# Reading a minibinder's interface with a Treponema HU protein

The target was a Treponema protein of the HU family, whose members bind and organize bacterial DNA. Its site comprised a helical surface with neighboring strands and loops.

Target sequence: MKKKLSKVDIIDSVYRNNPQYQLKQITGITNLFLEELSLLLKKGTPIEIRGLGSFDFVVLHGKKNARNPKTGERVLTADRCKIRFKPGKELKEALLKLNTKEF

The starting design, an 83-residue helical minibinder: SPDREEAEKSGNSIPHLFISAFVRFLEKEAKKAKTKAERENVKLMINQGLAVFGGFAEKGSKPVAKFAREKMAELEKLYAALN

In silico complex, binder last:
Amino acid sequence: MKKKLSKVDIIDSVYRNNPQYQLKQITGITNLFLEELSLLLKKGTPIEIRGLGSFDFVVLHGKKNARNPKTGERVLTADRCKIRFKPGKELKEALLKLNTKEF
Amino acid sequence: SPDREEAEKSGNSIPHLFISAFVRFLEKEAKKAKTKAERENVKLMINQGLAVFGGFAEKGSKPVAKFAREKMAELEKLYAALN
């Protein structure tokens, strides 16, 4: 099983590969960037990141025929949005080469 | 892609977000800088930002390049204020 990396682990990797920048600069800009990305996603804004992929949104339709099992009364479940990530071409090609036994 | 072109024209593209975050970080650091040594350190970081934004101004799409140049002018003013 592969280890799950945190934001801090990714920041440390960026710094290790780019030591000409100060760690506080990398950290601060990363946090501000992720803050803004989060705000845009919360507004339902589609986002494309060249070299990685895109985020868009899918509507999951609620159930109109659901019933309360205690009363038999019809219950409406609300439509909701789900974030969908679509890998770009380069990432897709890399995924084909992954060793599936590691997952 | 059409979604990227729309985002770039509206100022919502990833380069716009990155450039904006960079400027906001530098503005916060400039506000905190009290000593000459601290101001000189912020100036160093501004020069690094100018180099990065110069890359966007040269190789970015037309809306991104324009935004980068506008933000470079803002950074030059911030640099001067730290003298």

Binder helix 2 lay along target I29, L32, F33 and L40, a nonpolar stretch bordered by charged and polar residues. Helix 3 reached the target loop from Q20 to Q22, and the binder's N-terminus sat near target E48 and R50.

All structures and outcomes were computed rather than measured, so every verdict on binding is a prediction from a modelled interface. Each mutant was built on, and compared with, the best design so far, called the working design.

## F22L

Binder F22, in helix 2, rested against target Q25 and I29. With leucine in its place, the mutant ranked far worse. No reliable pose emerged, so its contacts could not be read, but the smaller, branched side chain may have failed to fill the ring's space.

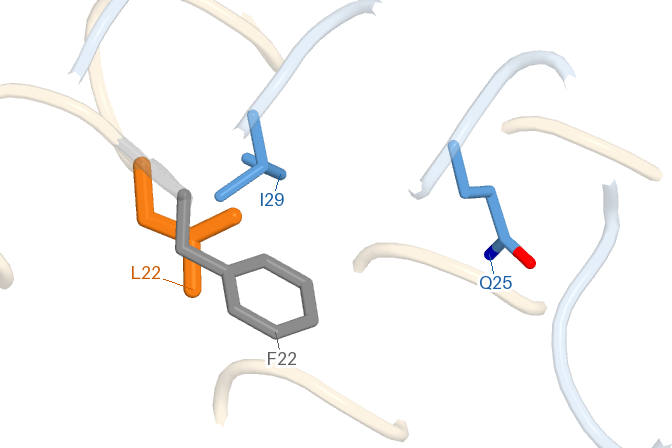
F22L is shown with the old side chain in gray, the new one in orange, and target Q25 and I29 in blue. These views use one predicted model apiece and draw its polar contacts as dashes; the text follows the consensus of the predictions, so the two can differ.

## F22Y

Tyrosine added a hydroxyl to the same ring beside target Q25 and I29. The modelled interface improved greatly, and this mutant became the working design. Y22 still lay against target I29 and now hydrogen-bonded to Q25. Tyrosine probably suited this mixed surface by offering a ring to the nonpolar neighbor and a hydroxyl to the polar one.

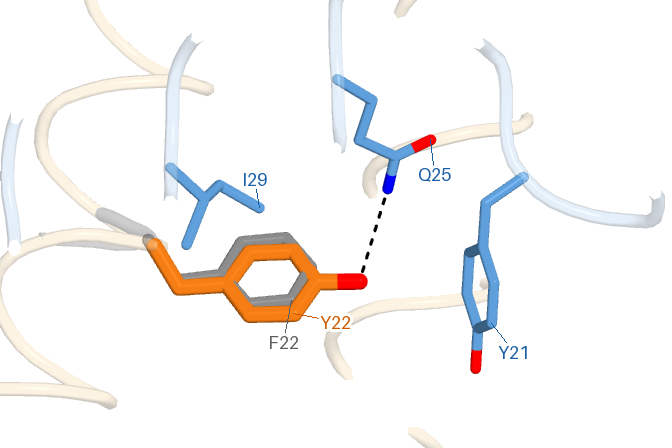
F22Y is shown with target Y21, Q25 and I29.

## M45L

In helix 3, binder M45 contacted target Q22 and Q25. Substituting leucine was strongly disfavored by the calculation, and the binder could not be placed with confidence. Both residues are hydrophobic, so methionine's length and flexibility may have been what mattered.

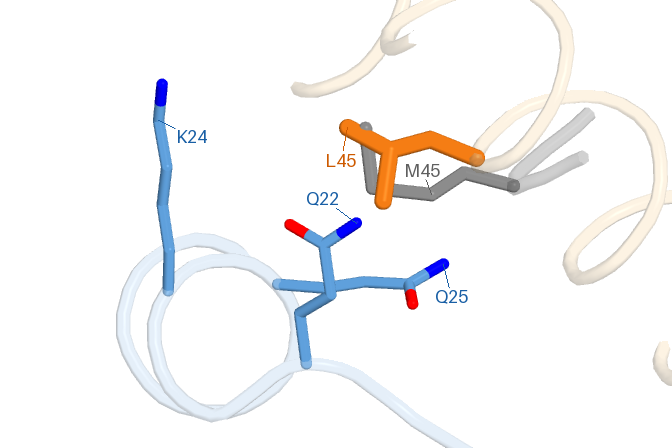
M45L is shown with target Q22, K24 and Q25.

## F25D

Aspartate replaced binder F25, a helix 2 residue covering target K24, Q25, G28 and I29. The mutant was far inferior by the score and had no dependable pose. Glycine leaves room on a helix surface for a flat ring, and a short, charged side chain was probably a poor cover for target G28.

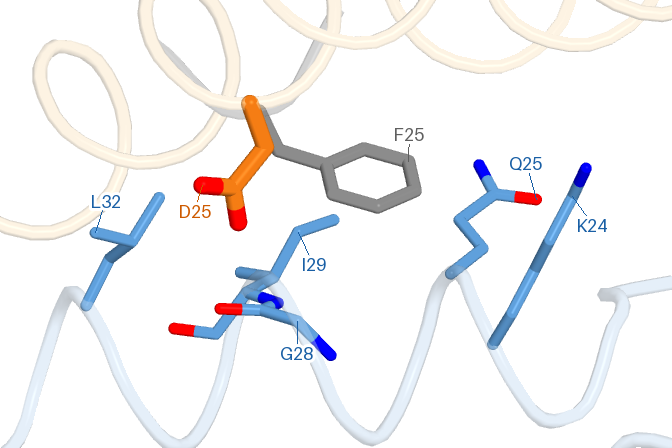
F25D is laid onto the earlier design's pose, with target K24, Q25, G28, I29 and L32.

## Q48R

Binder Q48, in helix 3, hydrogen-bonded to the backbone of target Q20 and leaned on target Y21. Arginine here was computed to be highly unfavorable. The pose was uncertain, but a longer, charged side chain may have been unable to reproduce the amide's fit against the loop.

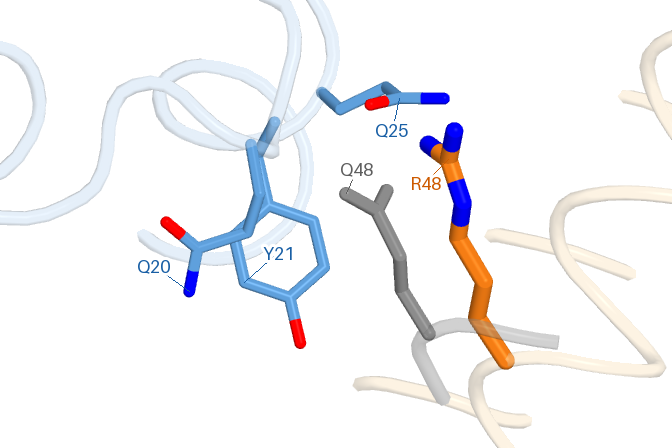
Q48R is shown with target Q20, Y21 and Q25.

## A21Y

Binder A21, in helix 2, sat against target L32 and F33 and was changed to tyrosine. The modelled interface deteriorated sharply, leaving no trustworthy pose. Where a methyl group already reached the target, there was probably too little room for a ring.

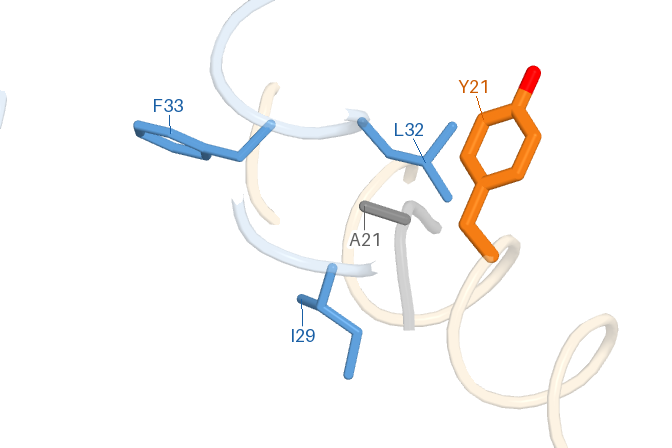
A21Y is shown with target I29, L32 and F33.

## F25L

Leucine offered a nonpolar alternative to binder F25 against target K24, Q25, G28 and I29. This mutant ranked far worse, and its placement was unresolved. Together with F25D, it suggested that the position needed phenylalanine's shape as well as its hydrophobicity.

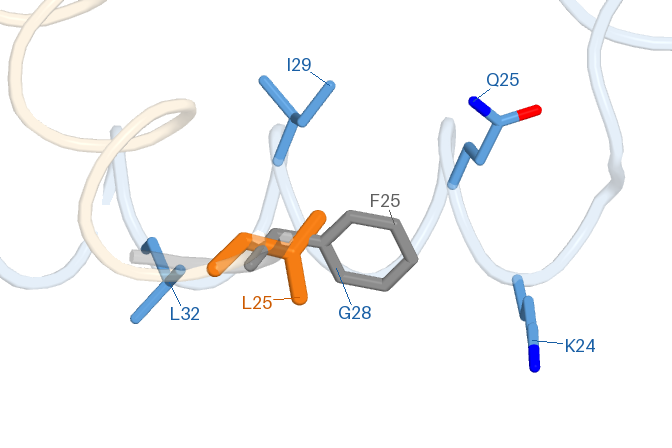
F25L is shown with target K24, Q25, G28, I29 and L32.

## S1T

The binder's N-terminal S1, which hydrogen-bonded to target E48, became threonine. The ranking was about the same, and serine was retained. T1 made no consistent contact with the target, suggesting that the terminal hydrogen bond contributed little.

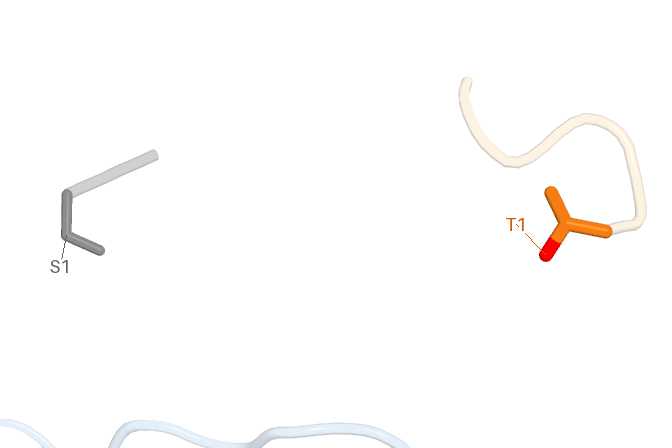
S1T is shown with the old binder laid onto the new pose and no target residue close enough to draw.

## K28Q

Binder K28, in helix 2, only grazed target L32. Glutamine was favored by the calculation and joined Y22 in the working design. Q28 made the same marginal contact, so the contacts did not explain the gain.

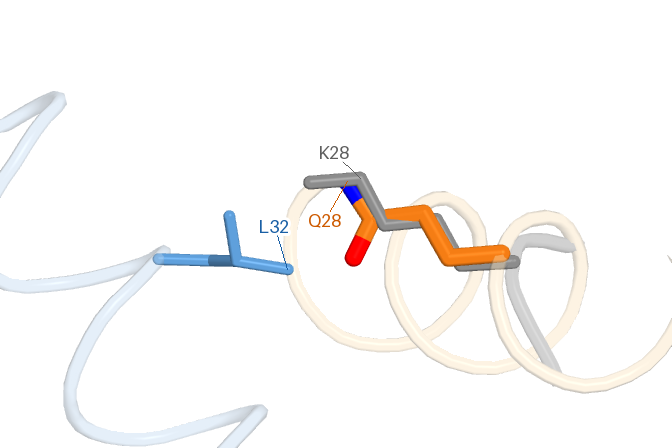
K28Q is shown with target L32.

## L17K

Lysine replaced binder L17, which nestled against target F33, E36 and L40 from helix 2. By the score, the mutant was far inferior. K17 formed a salt bridge with target E36 and still touched L40, but lost F33. Elsewhere, binder I14 gained packing with target I47 and binder Y22 with target Q25, while binder M45 lost target K24. The salt bridge probably could not repay the cost of putting a charge in a largely nonpolar patch.

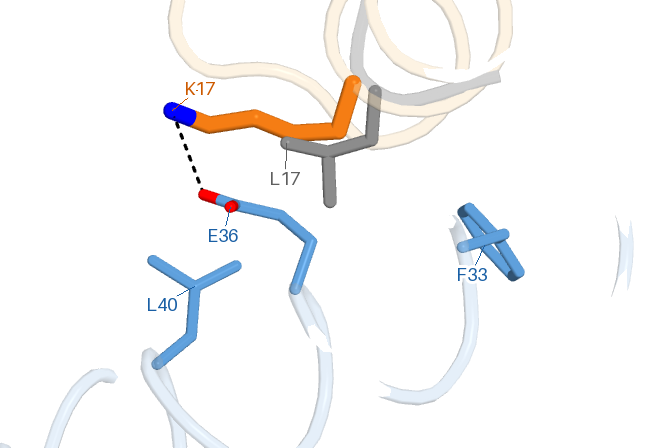
L17K is shown with target F33, E36 and L40.

## F25Y

This substitution added a hydroxyl to binder F25, the ring over target K24, Q25, G28 and I29. The calculation strongly disfavored it. Y25 hydrogen-bonded to the backbone of target K24 and contacted target Q25, G28, I29 and L32, but binder F18 lost its packing with target I29. Accommodating the hydroxyl may have disturbed the neighboring fit, even though the same chemical change had helped at binder position 22.

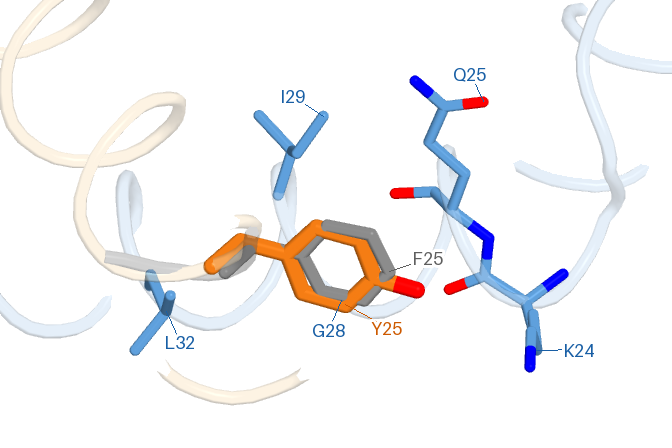
F25Y is shown with target K24, Q25, G28, I29 and L32.

## S1N

Asparagine took the place of binder S1, the hydrogen-bond partner of target E48. The change was computed to be roughly neutral and was not kept. N1 preserved the bond and also lay against E48, but a chain end may be too mobile to profit from such contacts.

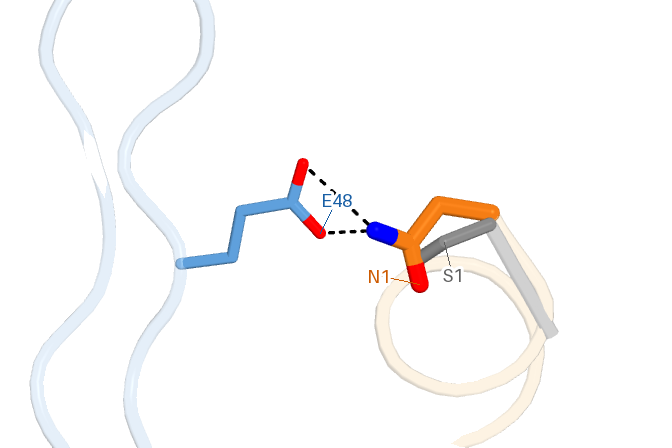
S1N is shown with target E48.

## D3I

Binder D3, in helix 1, had no persistent target contact. With isoleucine there, the mutant ranked better and became the working design. I3 settled against target P46, I47 and E48. The likely benefit was added nonpolar packing along the strand, although removing a negative charge near target E48 may also have helped.

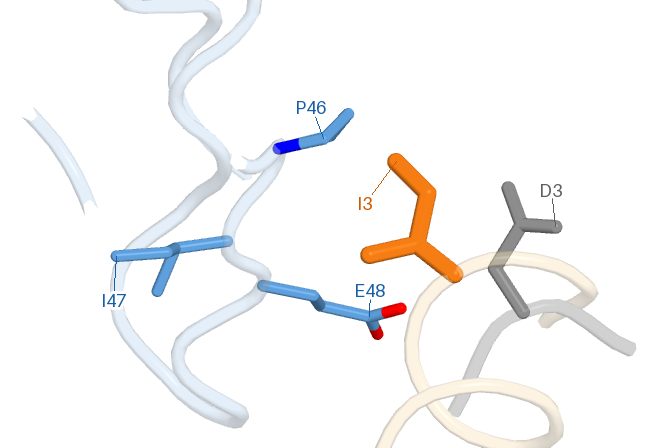
D3I is shown with target P46, I47 and E48.

## R4G

Binder R4, in helix 1, held its positive charge near that of target R50. Replacing it with glycine left the ranking essentially unchanged, so arginine stayed. The G4 backbone hydrogen-bonded to target E48. Either the repulsion had been mild, or glycine's low helix propensity offset any benefit.

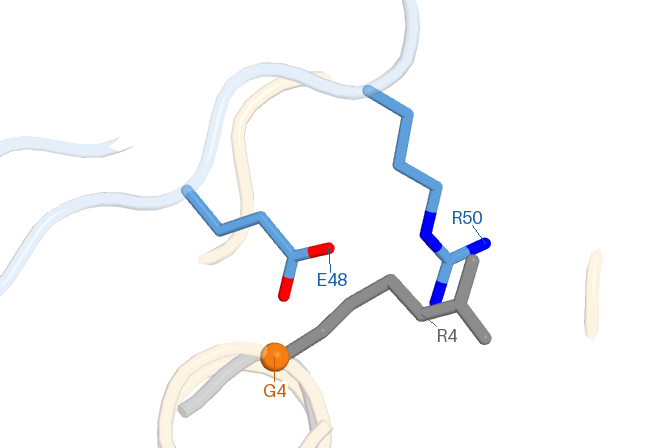
R4G is shown with target E48 and R50.

## R4Y

Tyrosine put an uncharged ring where binder R4 had approached target R50. The calculation showed no clear preference, and the working design was unchanged. Y4 rested on target E48 and R50. Three very different residues had now ranked alike, suggesting that little depended on this position.

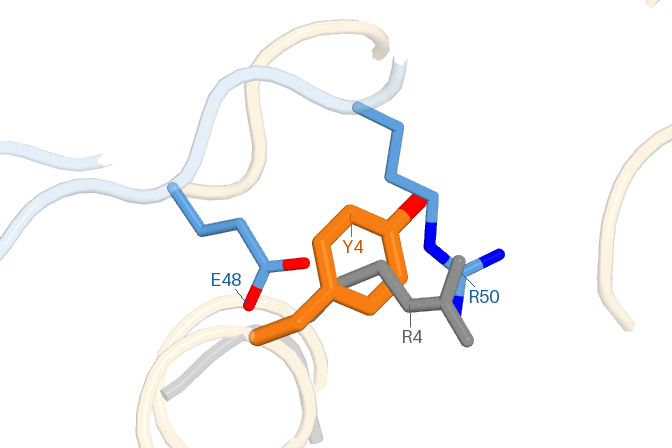
R4Y is shown with target E48 and R50.

## S20R

Binder S20, in helix 2, lacked any lasting target contact and was changed to arginine. The mutant was superior by the score, and the substitution was kept. R20 formed a salt bridge with target E36. Unlike L17K, it reached this glutamate without sacrificing a hydrophobic side chain, which probably explained the different outcome.

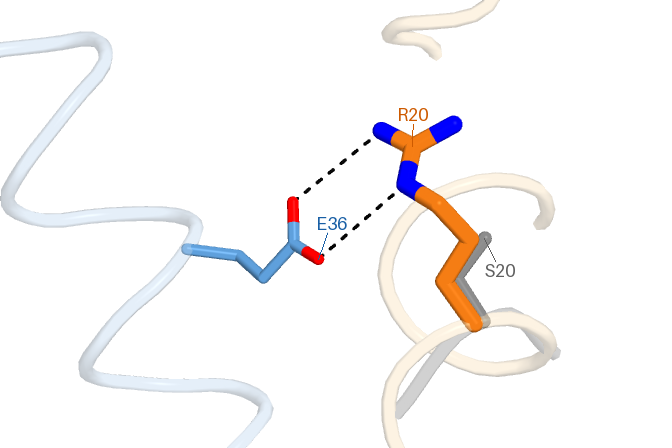
S20R is shown with target E36.

## The design with D3I+S20R+F22Y+K28Q

The best design overall carried D3I+S20R+F22Y+K28Q. It ranked far better than the start, and its interface was predicted with confidence.

Final sequence: SPIREEAEKSGNSIPHLFIRAYVRFLEQEAKKAKTKAERENVKLMINQGLAVFGGFAEKGSKPVAKFAREKMAELEKLYAALN

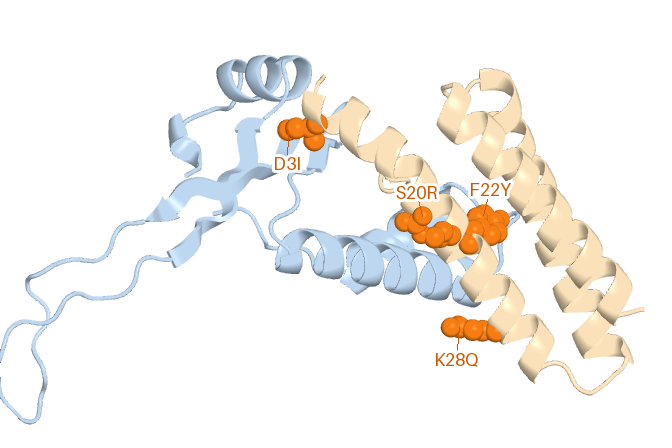
The final complex is shown with the target in pale blue, the binder in pale orange, and side chains that differ from the start as orange spheres.

## What this target wants from a binder

The predictions favored a largely nonpolar face on binder helix 2: leucine at 17 against target F33 and L40, a small residue at 21 against target L32 and F33, and phenylalanine at 25 over target G28. At binder position 22 they favored tyrosine, which met both target I29 and Q25. Binder I14 and F18 also packed in this core but were not varied. On helix 3, flexible M45 and the amide of Q48 were preferred beside the target loop.

Around this core, the calculation favored isoleucine at binder position 3 along the target strand, arginine at 20 facing target E36 and, for unclear reasons, glutamine at 28. Binder positions 1 and 4 tolerated each substitution tried.

The predictions argued against charge at binder positions 17, 25 and 48, bulk at 21, leucine at 22, 25 or 45, and a hydroxyl on the ring at 25. New polar contacts were favored only where the core's nonpolar side chains remained well seated.